# Fitting a nanobody to the helices of nitrogen regulatory protein P-II

The helical site on nitrogen regulatory protein P-II posed a mixed chemical problem: alanines, a valine and a phenylalanine lay among arginines and aspartates. A binder had to cover nonpolar surface while accommodating charges of both signs. No measurement lies behind this account; every structure and outcome was computed.

Target sequence: MKLVTAVLPPHRVPDVMRALQSFGVRGVTVTEVQGYTPKRVRVEIYRGAEYRVDLSPRLRLDVLTLDFDAADLVRVIRAAGARGTGGGVVWVTPVEEVVRIRTRERGPDAV

Starting nanobody: DVQLQASGGGSVQAGGSLRLSCVASQNISSFLLIGWYRQVPGSQRERVALIIDDRPSYAGSVEGRFTISRDNAKNSIYLQMNNLKPEDSAVYYCRAFDGDTYWGQGTQVTVSS

The two are predicted to dock like this:
């Protein structure tokens, strides 16, 4: 099994979700995250120390998938995500074990 | 509005072949996803074969037996189905996606033992 993960600007996620549905993905986990993208130096002074903070909201999508489908899902996410502005990244992580909590099904049967 | 017209279904014996066709009402090169889904009564439609970003993608159950292709000049896609099995019996649907979803009407494929 593989975990396909994408971090995207929020405005791109609806189109990516529809593309994933068209591919046949059964479930997507969505997590709200903050991304650090240094653009300009803004110096903030707090208690005599200088530091910079510039976080922007992002959405993280996680899709459990068969090894066979992972490369095609990356292509779906890239193609759908690229049709707008913003950017993003998609990566693949091997998953050692998947268990569906309700049924105790394992691996491919769990998704 | 995009219209998709599927054809080429029929009845064959196991081990046989069929070729499905789908004609779109507009240029097919603009779609993110275009291809074939199938449905057995009482089940959800399942992916069979797609063209994604100009490359073919197959469900594991049909890999090596089915071939998707397209002809941009004719606004058409094709599904060559070889070595057919009774499990392949279903209604086959053409689908396109460009941010919106478009479905063709189904064409029945029946594979006898």

Numbering runs sequentially along each chain, not by an antibody scheme. Each mutant was made from the best design so far, the incumbent, and compared with it.

## The nonpolar patch and its neighbours

The first mutant combined L50I and F97W. The binder's L50, in CDR2, grazed target F23, while F97, in CDR3, rested on target R18, A19 and S22. The pair was predicted to make a far poorer binder and was dropped. No reliable pose emerged, so crowding by the larger tryptophan remained only a guess.

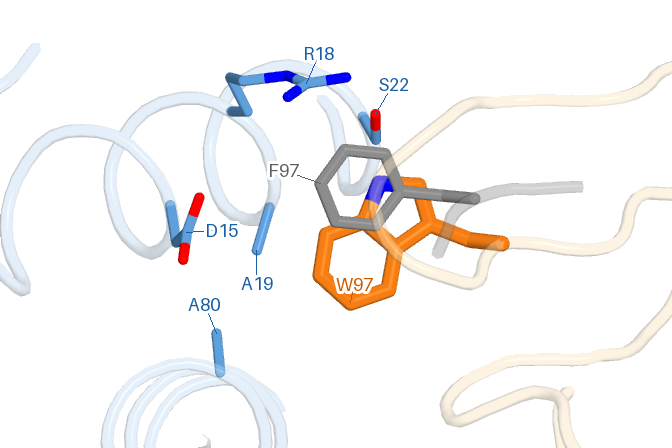
F97W beside target R18, A19 and S22, with the old side chain gray, the new one orange and target residues blue. Each close-up shows one of several predicted models, with close polar atoms joined by dashes; the text counts only contacts that most of the models share.

S30G and L32V both lay in CDR1, where S30 had no lasting target contact and L32 covered target A79 and A80. Predicted binding was stronger, and this mutant became the incumbent. V32 kept both alanines and added target R83, while binder D53 gained packing on target R75. A shorter side chain may have let the loop settle closer, though glycine could also have contributed.

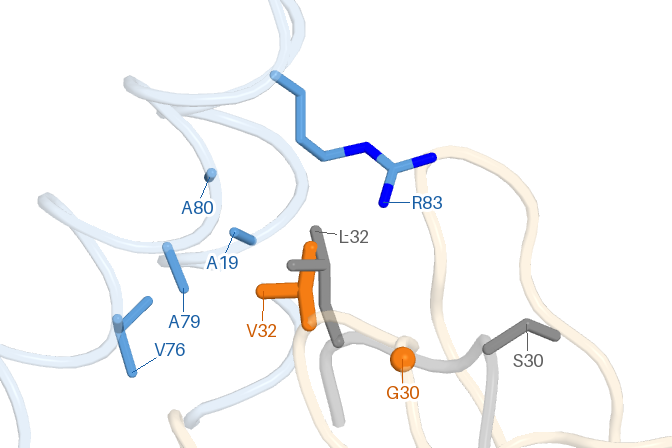
L32V and S30G with target V76, A79, A80 and R83.

Next came L33V and I52L. L33 leaned on target S22; I52 lay against target F23, R75 and V76 and hydrogen-bonded to R75 through its backbone. Modelled binding was greatly weakened, and neither mutation was kept. Both preserved hydrophobicity but altered shape, which may have mattered, although there was no trustworthy pose to inspect.

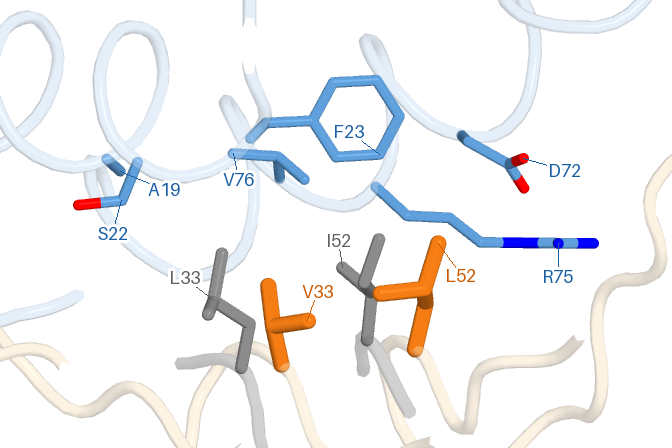
I52L and L33V near target S22, F23, R75 and V76.

L33F alone enlarged that same CDR1 contact with target S22. The predicted interface was better than the incumbent's, and the mutation was adopted. F33 reached target F23 as well as S22, binder L50 now packed on F23, V32 reached target V76, and the G30 backbone bonded to target R83. The ring probably filled out the nonpolar patch, outweighing lost hydrogen bonds from binder Y37 and I52 and lost packing from S57.

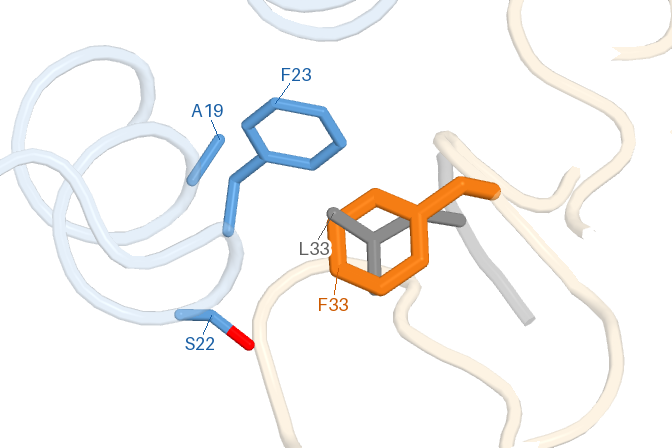
L33F with target A19, S22 and F23.

## The charged rim and the flanking loops

D53E and R55Y altered CDR2. D53 formed a salt bridge with target R78 and packed on R75, R78 and A79; binder R55 lay against target R75, positive beside positive. The complex was predicted to form less readily, so the incumbent stayed. Y55 still touched R75 and E53 kept the bridge, but E53 no longer packed on R75. Perhaps the longer acid fitted less snugly, or tyrosine was too bulky.

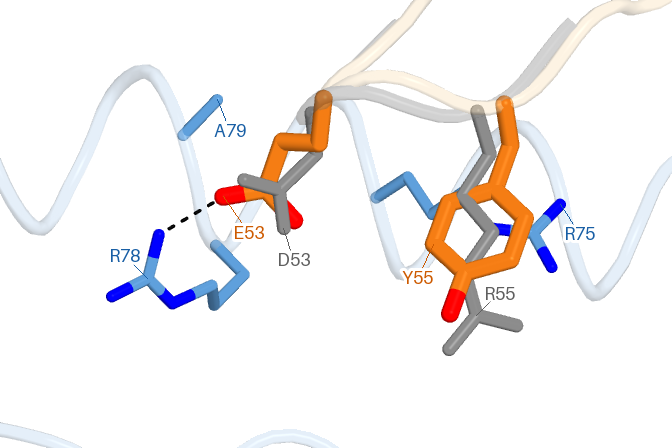
D53E and R55Y with target R75, R78 and A79.

R55Q and F97L changed the arginine facing target R75 and the ring on target R18, A19 and S22. They gave a poorer predicted binder and were discarded. Q55 retained its packing, but L97 lost R18, and binder R95 lost a hydrogen bond to S22. Reduced coverage may have outweighed any relief from repulsion.

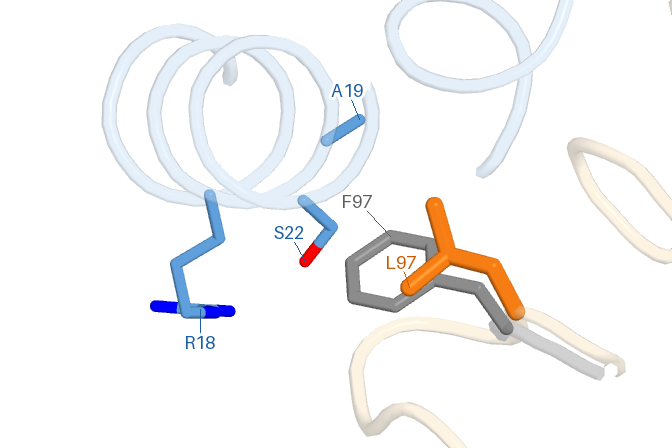
F97L with target R18, A19 and S22.

V32L was paired with S57E. V32 covered target V76, A79 and A80, and S57 hydrogen-bonded to target D72. Computed binding was much weaker, and the pair was rejected. No dependable pose was found, but replacing a hydroxyl with an acid beside D72 plausibly introduced repulsion, and leucine may have fitted poorly too.

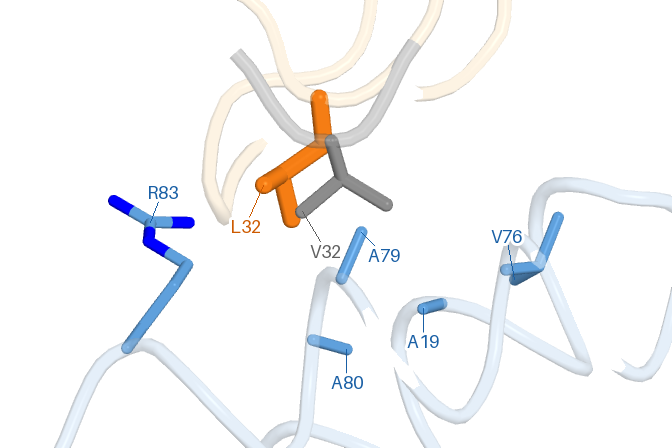
V32L with target V76, A79, A80 and R83.

I52A and D98E followed. I52 by then spanned target F23, D72, R75 and V76, while the D98 backbone hydrogen-bonded to target R83. Predicted binding was sharply weakened, and the incumbent stood. A52 retained only R75, and binder D53 lost target A79. E98 exchanged the backbone bond for packing and a salt bridge with R83, which apparently could not compensate for the emptied centre.

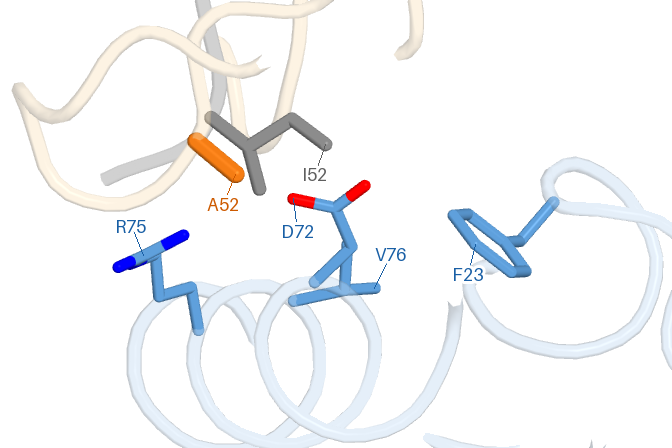
I52A with target F23, D72, R75 and V76.

T101D changed a CDR3 residue that just brushed target S22. The modelled interface was about as good as the incumbent's, so threonine stayed. D101 made a hydrogen bond to S22, but an exposed bond like this may merely replace one to water.

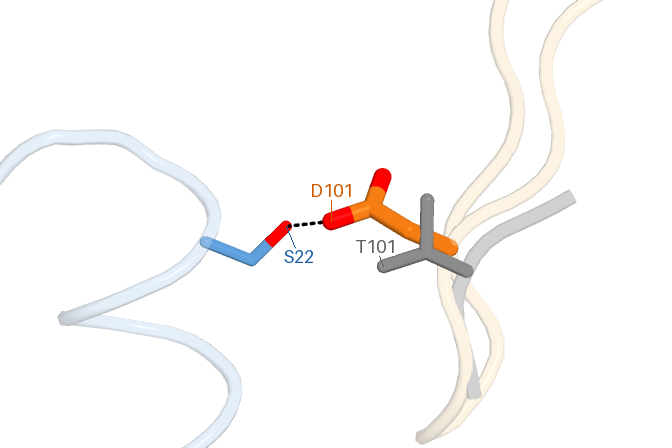
T101D beside target S22.

## CDR2 along the arginine-bearing helix

I28V and R55T combined a CDR1 position lacking steady contacts with the arginine beside target R75. The complex was expected to form more readily, and both mutations were carried forward. V28 also made no steady contact, while T55 packed on R75 without repelling it. Charge relief through a small side chain was the likeliest explanation, though it was not isolated, and the earlier tyrosine and glutamine mutants showed that neutrality guaranteed nothing.

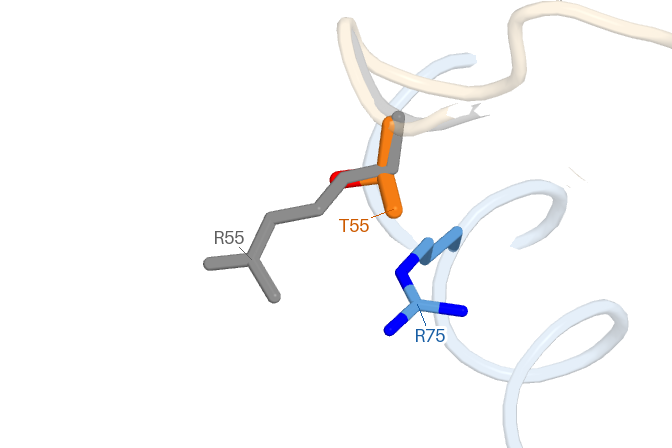
R55T beside target R75.

D53I and F97Q replaced the acid bridging to target R78 and the ring covering target R18, A19 and S22. The result was a far poorer predicted binder, which was set aside. No credible pose emerged; losing the charge pair, the aromatic cover or both could have been responsible.

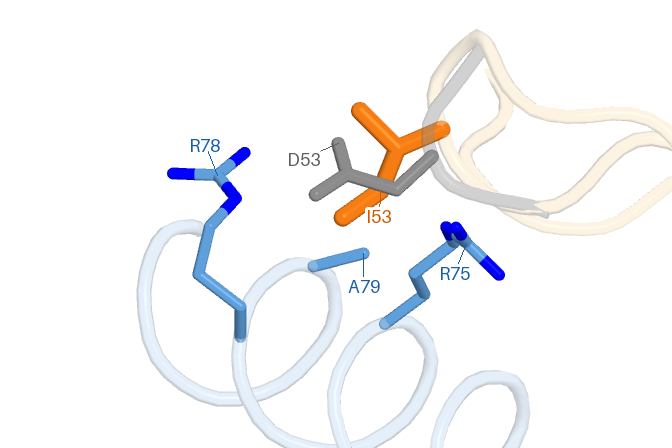
D53I, laid onto the earlier design's pose, with target R75, R78 and A79.

T55D and D98Q changed the threonine on target R75 and the residue whose backbone bonded to target R83. Predicted binding was weaker, and neither was retained. D55 packed on R75 without forming a salt bridge, and Q98 touched R83 but lost the hydrogen bond. Binder R47 gained a bridge to target D72 while losing packing on F23. The lost contacts may have mattered more than the new one.

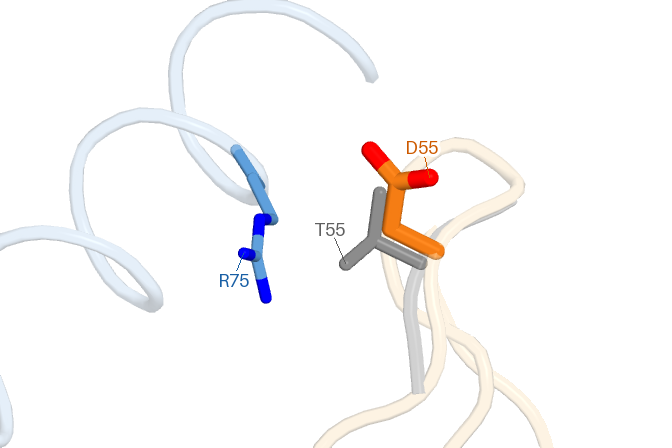
T55D beside target R75.

I52L and T55R involved the isoleucine across target F23, D72, R75 and V76 and the threonine on R75. Modelled binding was greatly weakened, leaving the incumbent in place. L52 kept all those partners, and the backbones of binder L52, R55 and P56 bonded to R75. However, the like charges were together again and binder V32 lost target V76. Repulsion probably contributed, though both mutants carrying L52 fared badly.

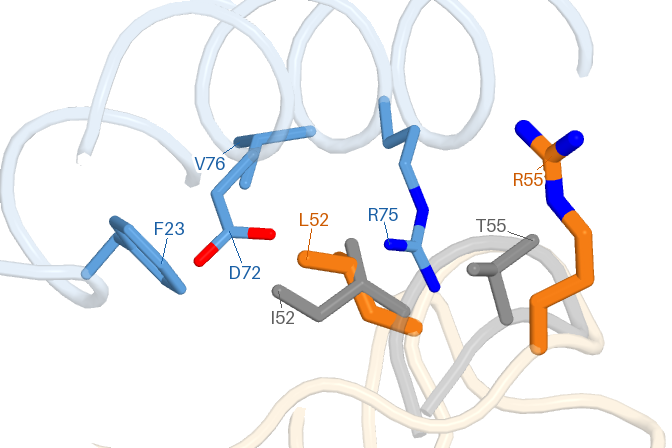
I52L and T55R with target F23, D72, R75 and V76.

## Polar contacts around the patch

D53V and R95Q altered the salt bridge to target R78 and the CDR3 arginine that hydrogen-bonded to target S22's side chain and backbone. The predicted interface was worse than the incumbent's, and the pair was dropped. Q95 preserved those bonds, whereas V53 only skimmed target A79. Binder Y37 gained hydrogen bonds, but G30 lost target R83 and V32 lost V76 and A79. The missing aspartate seemed the likelier cause.

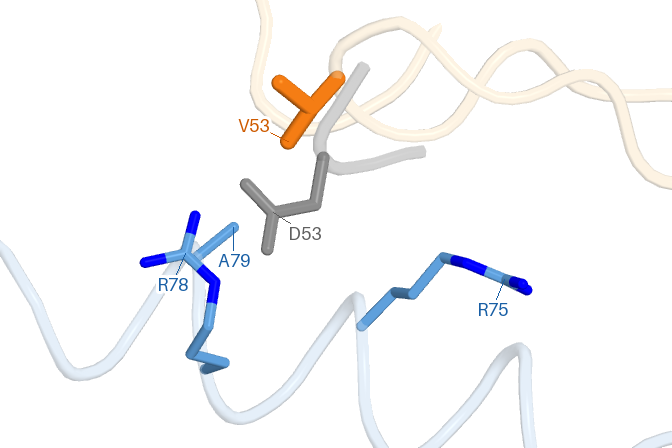
D53V with target R75, R78 and A79.

D53E and D98N were conservative changes to the residues engaging target R78 and R83, respectively. The complex was predicted to form much less readily, so the incumbent remained. E53 kept the salt bridge and N98 the backbone bond, but E53 stopped packing on target R75 and R78, binder V32 lost target V76, and I52 lost target F23. Looser packing may have contributed, though it hardly explained so large a drop.

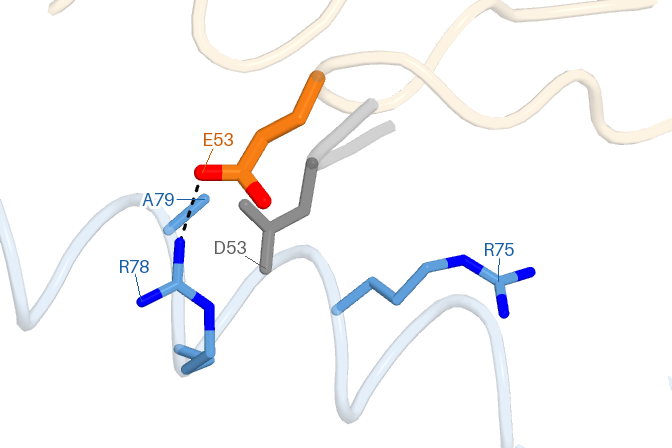
D53E with target R75, R78 and A79.

V32L and D98N changed the valine on target V76, A79 and A80 and the aspartate whose backbone held target R83. They made a far poorer predicted binder and were not kept. L32 lost V76, N98 had no stable contact, and binder D53 stopped packing on target R78. Leucine may have held the loop away, but asparagine had also appeared in the previous large loss.

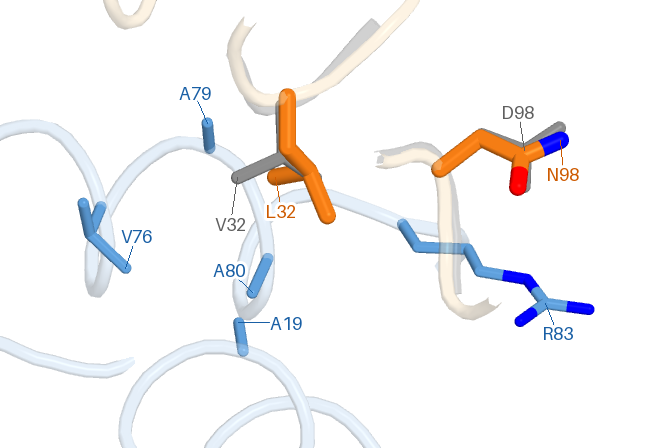
V32L and D98N with target V76, A79, A80 and R83.

## What the site asked of a binder

The best design carried I28V, S30G, L32V, L33F and R55T. Its interface was confidently modelled, and its predicted binding was far better than the starting nanobody's.

Final sequence: DVQLQASGGGSVQAGGSLRLSCVASQNVSGFVFIGWYRQVPGSQRERVALIIDDTPSYAGSVEGRFTISRDNAKNSIYLQMNNLKPEDSAVYYCRAFDGDTYWGQGTQVTVSS

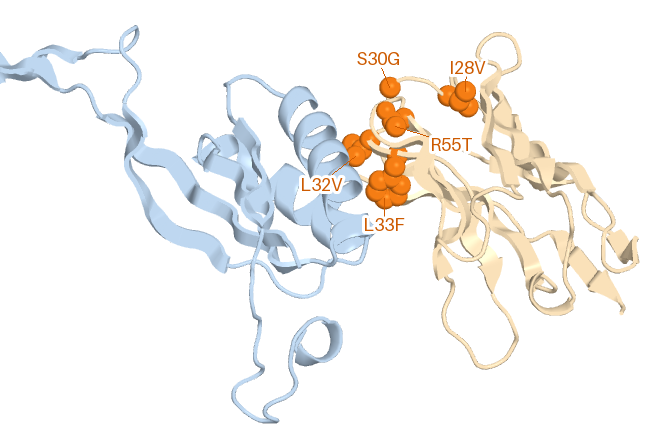
The final complex, with the target pale blue, the binder pale orange and side chains differing from the start as orange spheres.

The predictions favored closely fitted nonpolar side chains: compact V32 over target V76, A79 and A80, aromatic F33 on target S22 and F23, I52 across target F23 and V76, and F97 over target R18 and A19. Only F33's benefit was isolated; the other preferences were inferred from paired mutations.

Around that core, they favored the short acid D53 against target R78, small neutral T55 beside target R75, and the S57 hydroxyl at target D72. Binder R47 bridged to target D69, R95 bonded to target S22, and G30 and D98 held target R83 through their backbones. Every mutant replacing I52, D53, F97 or D98 fared worse.

The models argued against like charges facing target R75 or D72, leucine at binder position 32, and shrinking I52 or F97. An added hydrogen bond or salt bridge did not by itself secure better predicted binding, especially when packing was lost elsewhere.